Editing a nanobody against a Rhodococcus glyoxalase-family protein

The target is a glyoxalase/fosfomycin resistance/dioxygenase domain-containing protein from Rhodococcus. Its site spans helices and neighbouring loops, mixing nonpolar and charged side chains.

Target sequence: MGRRVPSIMMFVKQPWDVANWYSQWLNLGAIEQIPGGDSVLLSDGSFEAVFHAADAAKNPWGRSTVIYWASENISADIETLHRAGATLHRGPLTIAPRRTICQMLDPWGNAFGLEGPAEQQPPNKP

Starting nanobody: QVQLVESGGGSVQPGESLRLSCQASGRDSNLLVMAWYRQAPGKQRELVARIVGSSSTQYGDSAWGRFTISRDNTRNTVYLQMTSLNVEDTAVYYCNGLNFSKSNPRTLDEYWGRGTQVTVSS

Folding the sequences together gives this model.
């Protein structure tokens, strides 16, 4: 196992638009078009996400693993991402104390997840 | 720092067409999300159309089938092509734009134009 966080690859219909949306939301570093035009790389120096054009023969759209991203406030992130063009797809669902998950669709219909606290905790009352 | 300026409003008769434009300018004015909203007198502001990146479009119920949002990245301009206008389309139309904030990605930097009046009357 290497010293670096492994890369992920997502198969999407519009790699540049999709990658740019995630780059801004996740504050991931440089966007790099990989030669050949089929994929776009996002990197923060230790983590790589590759957005690759889906293809009917090997990696069709809609068969990718759903990546769950960390959230410090699920309800606030759902609202922010909705305003940025995403929609709630599934959940939210609390699966353990202070651990809630949901799935959203990005503006192009690709699924992703959020995981973290559901929302701001109620005021601290006895 | 981003300024949004609408143009193309005016008075038209029912059934006519009108094209609105919104020019974005200033530092970081290549906005991820651009949208048109409208507000008729006595009504709440409502989404008309949204474009995310260059290719994802979403439409409010009032616009579906009649209006088309598009953008020209070389002119940093977003358009709303309106067809088959009727008197219920009379409103101030506002350009809206969003980016994720560079300092706090949990928040959005949001910008509004001053609006352009569209009046449909016989």
């Amino acid at each position: 196992m290497g010293r670096r966080v492994p890369s992920i690859m997502m198969f999407v219909k519009q790699p540049w638009d999709v990658a740019n949306w995630y780059s801004q939301w996740l504050n991931l570093g440089a966007i790099e078009q990989i030669p050949g035009g089929d994929s776009v790389l996002l990197s923060d120096g230790s983590f790589e996400a590759v957005f690759h054009a889906a293809d009917a023969a090997k990696n069709p759209w809609g068969r990718s693993t759903v990546i769950y991203w960390a959230s410090e406030n699920i309800s606030a992130d759902i609202e922010t991402l909705h305003r940025a063009g995403a929609t709630l797809h599934r959940g939210p669902l609390t699966i353990a104390p202070r651990r809630t998950i949901c799935q959203m669709l990005d503006p192009w219909g690709n699924a992703f997840g959020l995981e973290g606290p559901a929302e701001q905790q109620p005021p601290n009352k006895p | 720092q981003v300024q949004l300026v609408e143009s193309g409003g005016g008075s038209v008769q029912p059934g006519e067409s009108l094209r609105l434009s919104c020019q974005a300018s200033g530092r970081d004015s290549n906005l991820l999300v651009m949208a048109w909203y409208r507000q008729a007198p006595g009504k709440q502001r409502e989404l008309v159309a949204r474009i995310v990146g260059s290719s994802s479009t979403q439409y409010g119920d009032s616009a579906w089938g009649r209006f088309t949002i598009s953008r020209d990245n070389t002119r940093n301009t977003v358009y709303l092509q309106m067809t088959s206008l009727n008197v219920e389309d009379t409103a101030v139309y506002y350009c809206n734009g969003l980016n994720f904030s560079k300092s706090n990605p949990r928040t959005l930097d949001e910008y509004w134009g001053r609006g352009t009046q569209v009046t449909v009357s016989s």

Every structure and binding effect here is computed rather than measured. Numbering is sequential along each chain, with no antibody scheme.

Initially, the binder's CDR1 touches target W21, Q24 and A84, while CDR2 meets target D17, G85, P107 and W108. CDR3 sets its F100 among target W21, Q24, W25, T80, L81 and A84, and forms salt bridges with target E72 and R83. All edits are to the binder, and each mutant is built from and compared with the running best, at first the starting nanobody.

Q: What does V33R+N99K+L108R do in CDR1 and CDR3?

A: Predicted affinity falls sharply. Binder V33 originally touches target A84, N99 grazes target Q24, and L108 rests against target T80 and R83. The mutant cannot be placed reliably, so repulsion between the added positive charge and target R83 is only a possibility.

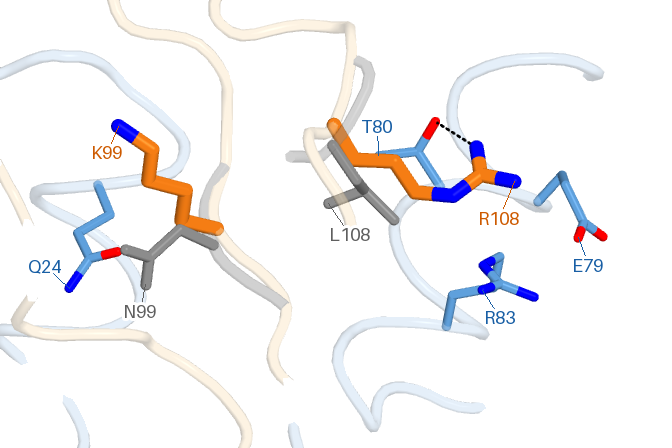
L108R and N99K near target Q24, T80 and R83, with old side chains gray, new ones orange and target residues blue. Throughout, dashed lines are the polar contacts of just the one model drawn; the discussion ignores those that don't recur across predictions.

Q: How does N99T+R106N, in CDR3, fare?

A: Predicted binding is about unchanged, and the running best stays. Binder T99 gains a hydrogen bond to target Q24. Binder N106 keeps the backbone hydrogen bond to target T80 but loses the salt bridge to target E72, and binder F100 loses target W21 and T80. Gains and losses may cancel.

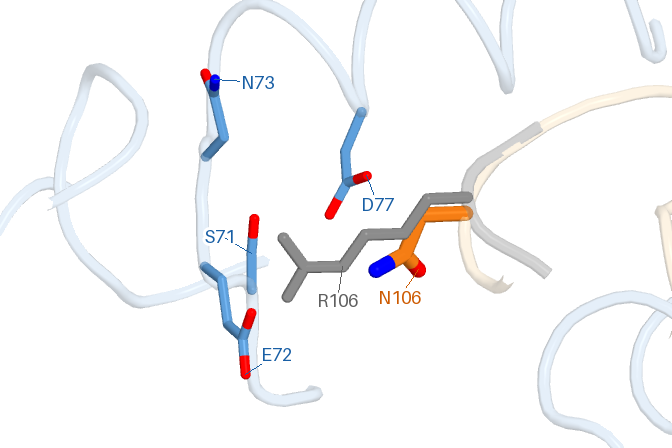
R106N beside target S71, E72, N73 and D77.

Q: What follows from S55Q+S56K in CDR2?

A: This mutant is less likely to bind, by the model. Binder position 55 loses its hydrogen bonds to target D17 and W108, and binder S54 its backbone bond to that aspartate. Binder K56 still touches target P107 and W108, without serine's bond to the proline backbone. Longer side chains may fit this close-set network poorly.

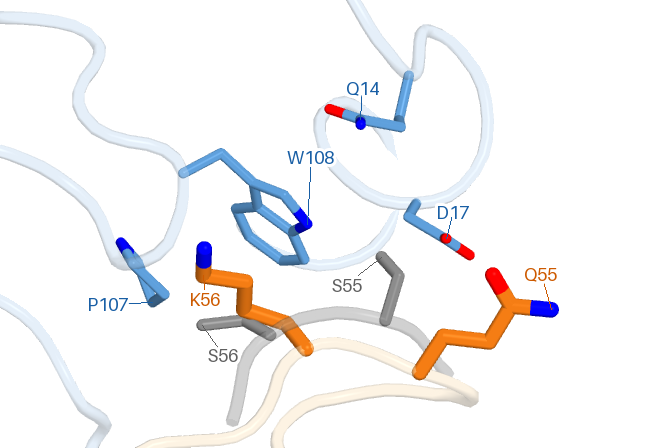
S55Q and S56K with target Q14, D17, P107 and W108.

Q: What about S56L+F100I, spanning CDR2 and CDR3?

A: The pair is predicted to destabilize the complex greatly. Leucine lacks the hydroxyl that bonds to target P107, and isoleucine replaces a broad ring against the target helices with a branched chain. With no dependable structure, neither edit can be singled out.

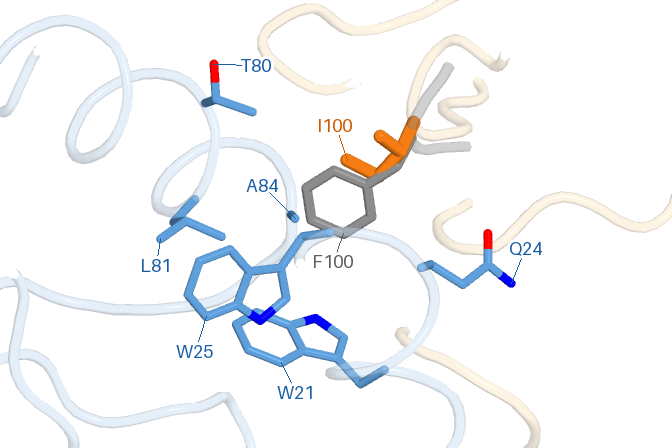
F100I among target W21, Q24, W25, T80, L81 and A84.

Q: How does R50I+L108E, also in CDR2 and CDR3, compare?

A: It underperforms badly in silico. Binder E108 gains a salt bridge with target R83 but gives up target T80, and binder I50 loses arginine's faint contact with target R83 and G85. Binder R106 also loses packing with target E72 and its backbone bond to target T80. The new charge pair apparently cannot repay these losses.

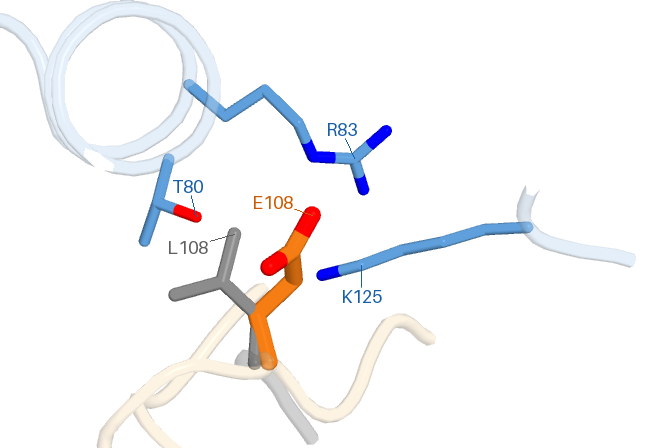
L108E near target T80 and R83.

Q: What happens with S56T+P105H, in CDR2 and CDR3?

A: Predicted affinity falls. Binder H105 keeps proline's contact with target N27 and adds target W25. Binder T56 hydrogen-bonds to target W108 instead of P107, while binder S54 and S55 lose bonds to target D17. Even an added methyl may displace CDR2, though that edit is not isolated.

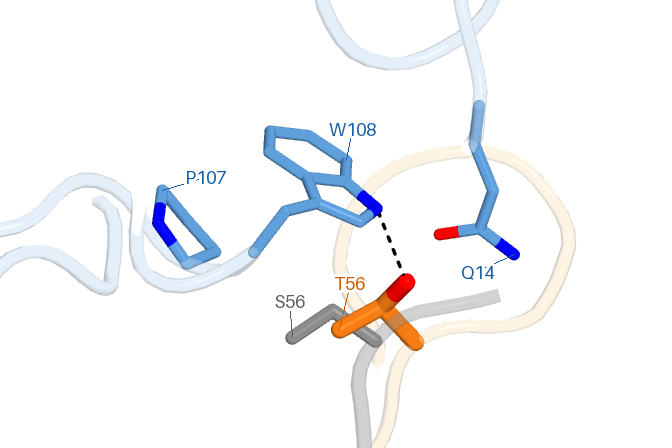
S56T beside target Q14, P107 and W108.

Q: How does CDR3 respond to F100V+L108W+E110D?

A: These edits are predicted to diminish binding greatly. Binder V100 retains only target Q24 from the ring's surroundings, suggesting that valine is too small. Binder W108 touches target T80 and A84, and D110 preserves the salt bridge to target R83. However, binder R106 loses its bonds to target E72 and T80, and binder S55 its backbone bond to target D17.

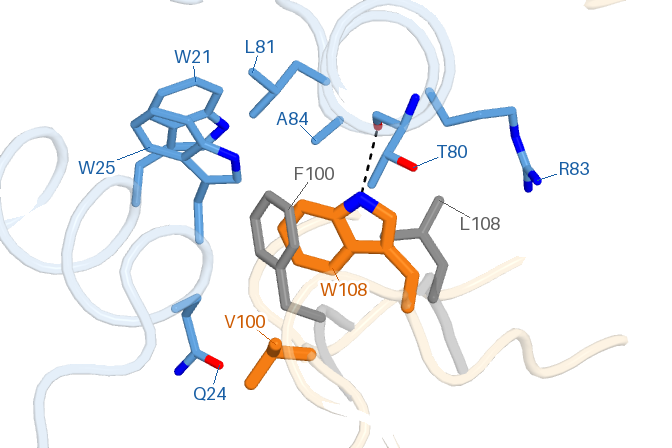
F100V and L108W with target W21, Q24, W25, T80, R83 and A84.

Q: What does S56N+F100Y+E110P do across CDR2 and CDR3?

A: By the model, the mutant is far less likely to bind, and its placement is uncertain. Proline removes the charge that pairs with target R83, tyrosine brings a hydroxyl to a largely nonpolar patch, and asparagine adds bulk by target P107. Any of these could contribute.

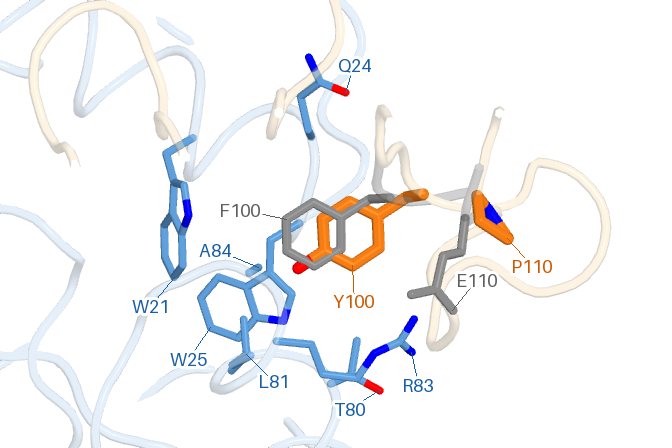
F100Y and E110P with target W21, W25, L81 and R83.

Q: And S56D+L108H, in the same loops?

A: Predicted affinity drops steeply. Binder H108 keeps leucine's neighbours and adds a hydrogen bond to the target T80 backbone, and CDR3 gains contacts with target Q24 and D77. But binder D56 lacks the bond to target P107, and binder S54 and S55 lose bonds to target D17. Perhaps the new carboxylate repels that aspartate.

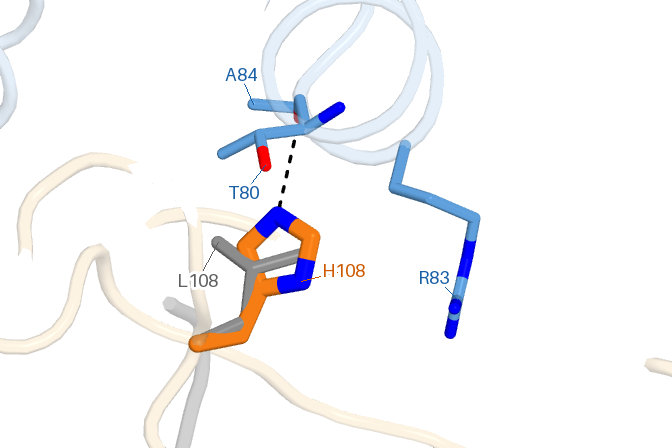
L108H beside target T80, R83 and A84.

Q: What comes of L32I+S55W, in CDR1 and CDR2?

A: It underperforms in silico. Binder I32 keeps target W21 but loses Q24. Binder W55 lies against target Q14 and W108 without serine's hydrogen bonds, and binder S54 loses its backbone bond to target D17. Bulk seems a poor substitute for polar pairing here.

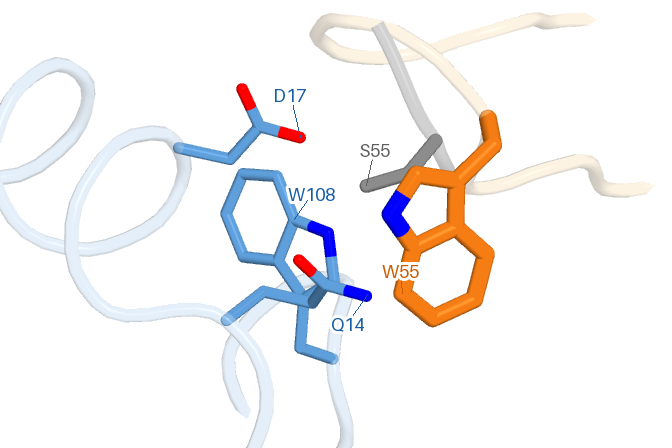
S55W with target Q14, D17 and W108.

Q: How does S54N+S55T, in CDR2, fare?

A: It is predicted to boost binding and becomes the running best, so both edits carry forward. Binder T55 keeps serine's hydrogen bonds to target D17 and W108 and also reaches target Q14. Binder N54 keeps the backbone bond to target D17, though not the side-chain bond. Threonine plausibly helps by adding packing while retaining a hydroxyl, but the edits are not tested separately.

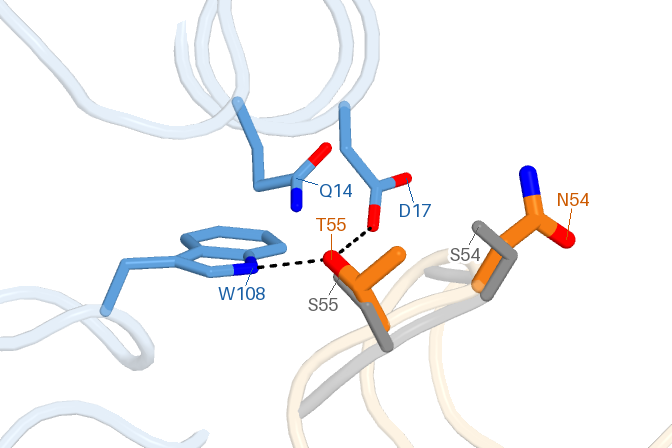
S54N and S55T with target Q14, D17 and W108.

Q: What does L98I+F100V+L108R do in CDR3?

A: It is predicted to destabilize the complex severely, and no reliable arrangement emerges. Binder L98 and L108 both start against target R83, where another arginine could be repelled. Valine may again underfill the space by target W21 and W25.

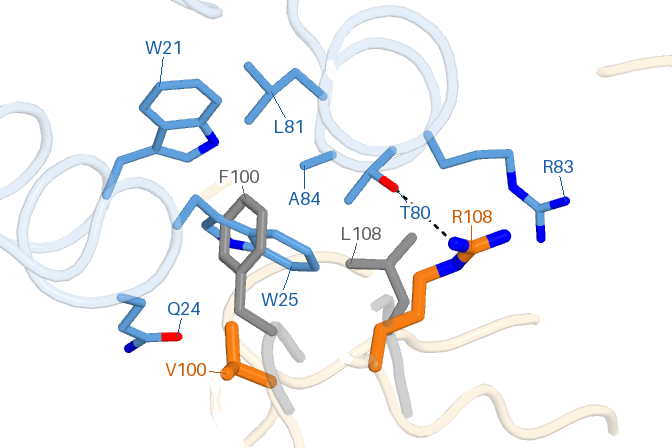
F100V and L108R with target W21, W25, T80 and R83.

Q: What about T55I+S56T+Q58N in CDR2?

A: Predicted affinity falls a long way. Binder I55 touches target W108 but has no hydroxyl to bond with it or with target D17, and binder N54 loses its backbone bond too. Binder T56 slips from target P107 and W108, and the shorter N58 loses the bond to the target G85 backbone. The unravelled polar network is a likely cause.

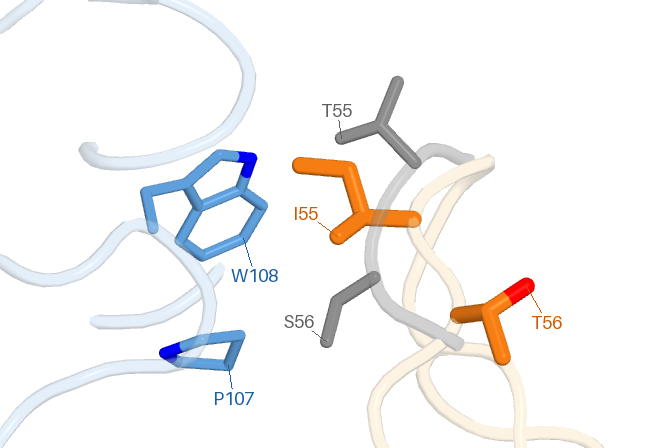
T55I and S56T near target P107 and W108, with the old binder overlaid on the new pose.

Q: How does G53Y+S56E+F100L, across CDR2 and CDR3, compare?

A: It underperforms heavily in silico, leaving no trustworthy structure. Binder G53 only skims target D17 and W108, but tyrosine could crowd them, and glutamate adds negative charge nearby. The effect of leucine against the target helices cannot be separated from these.

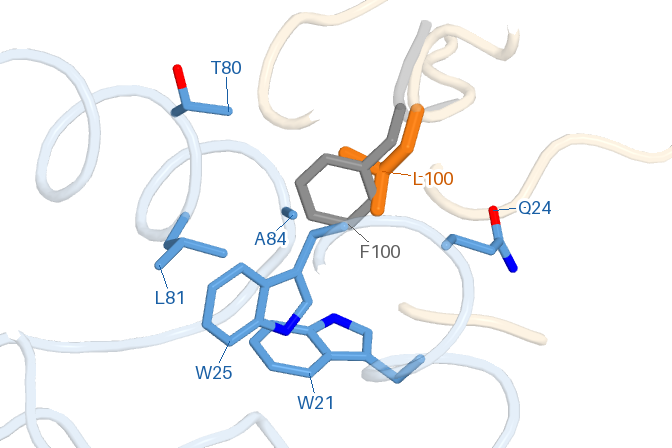
F100L among target W21, Q24, W25, T80, L81 and A84.

Q: What follows from S56T+F100M, in the same loops?

A: The model makes this mutant much less likely to bind. Threonine may disturb the bond to target P107, and flexible methionine may replace the ring poorly by target W21 and W25. The new contacts are too uncertain to explain the result.

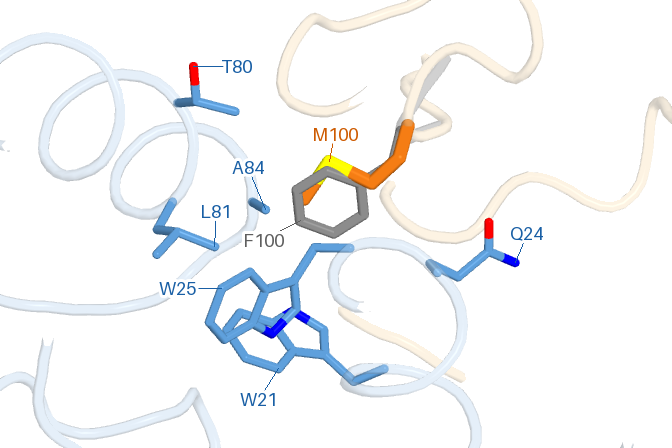
F100M among target W21, Q24, W25, T80, L81 and A84.

Q: What does F100L+K102G+R106V do in CDR3?

A: Predicted affinity rises, and this mutant becomes the running best. Binder L100 covers a smaller patch than phenylalanine: target Q24, W25 and A84. Binder V106 gives up the salt bridge to target E72 but nestles against target W25 and T80, with backbone bonds to target D77 and T80. Binder G102 grazes target Q24 and W25 as well as N27, which lysine brushed. Binder Q58, L98 and N104 gain packing with target G85, A84 and S71, respectively. Glycine may let the loop resettle so that leucine and valine share the nonpolar surface, though no edit earns the credit alone.

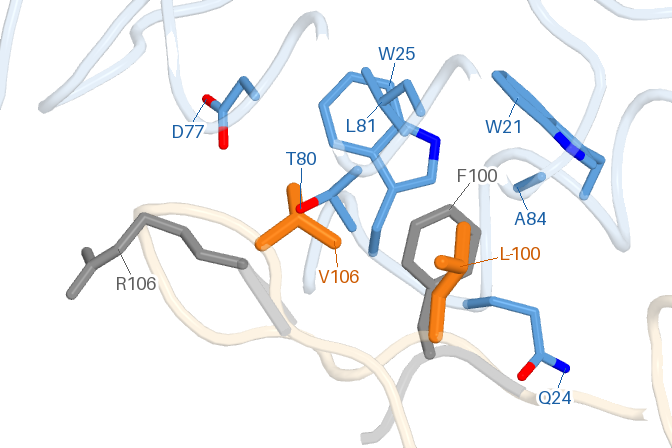
F100L and R106V with target Q24, W25, D77, T80 and A84.

The overall best carries S54N+S55T+F100L+K102G+R106V and far outperforms the starting nanobody in silico.

Final sequence: QVQLVESGGGSVQPGESLRLSCQASGRDSNLLVMAWYRQAPGKQRELVARIVGNTSTQYGDSAWGRFTISRDNTRNTVYLQMTSLNVEDTAVYYCNGLNLSGSNPVTLDEYWGRGTQVTVSS

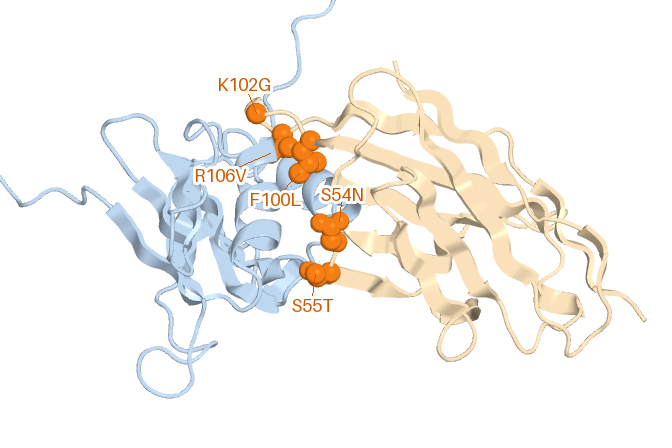
The final complex, with the target pale blue, the binder pale orange and side chains that differ from the start as orange spheres.

The predictions favor a polar CDR2 that hydrogen-bonds to target D17, W108 and the backbones of P107 and G85. That means asparagine or serine at binder 54, a small hydroxyl side chain such as threonine at 55, serine at 56 and glutamine at 58. Every mutant replacing binder S56 underperforms in silico, though always alongside other edits.

Against the target helices, they favor nonpolar side chains: binder L32, V33, L98 and L108, with phenylalanine at 100, or leucine there when accompanied by G102 and V106. An acid at binder 110 pairs with target R83, whereas the salt bridge to target E72 appears dispensable. They argue against added positive charge near target R83, valine at binder 100, and any new contact gained at the cost of the hydrogen bonds to target D17.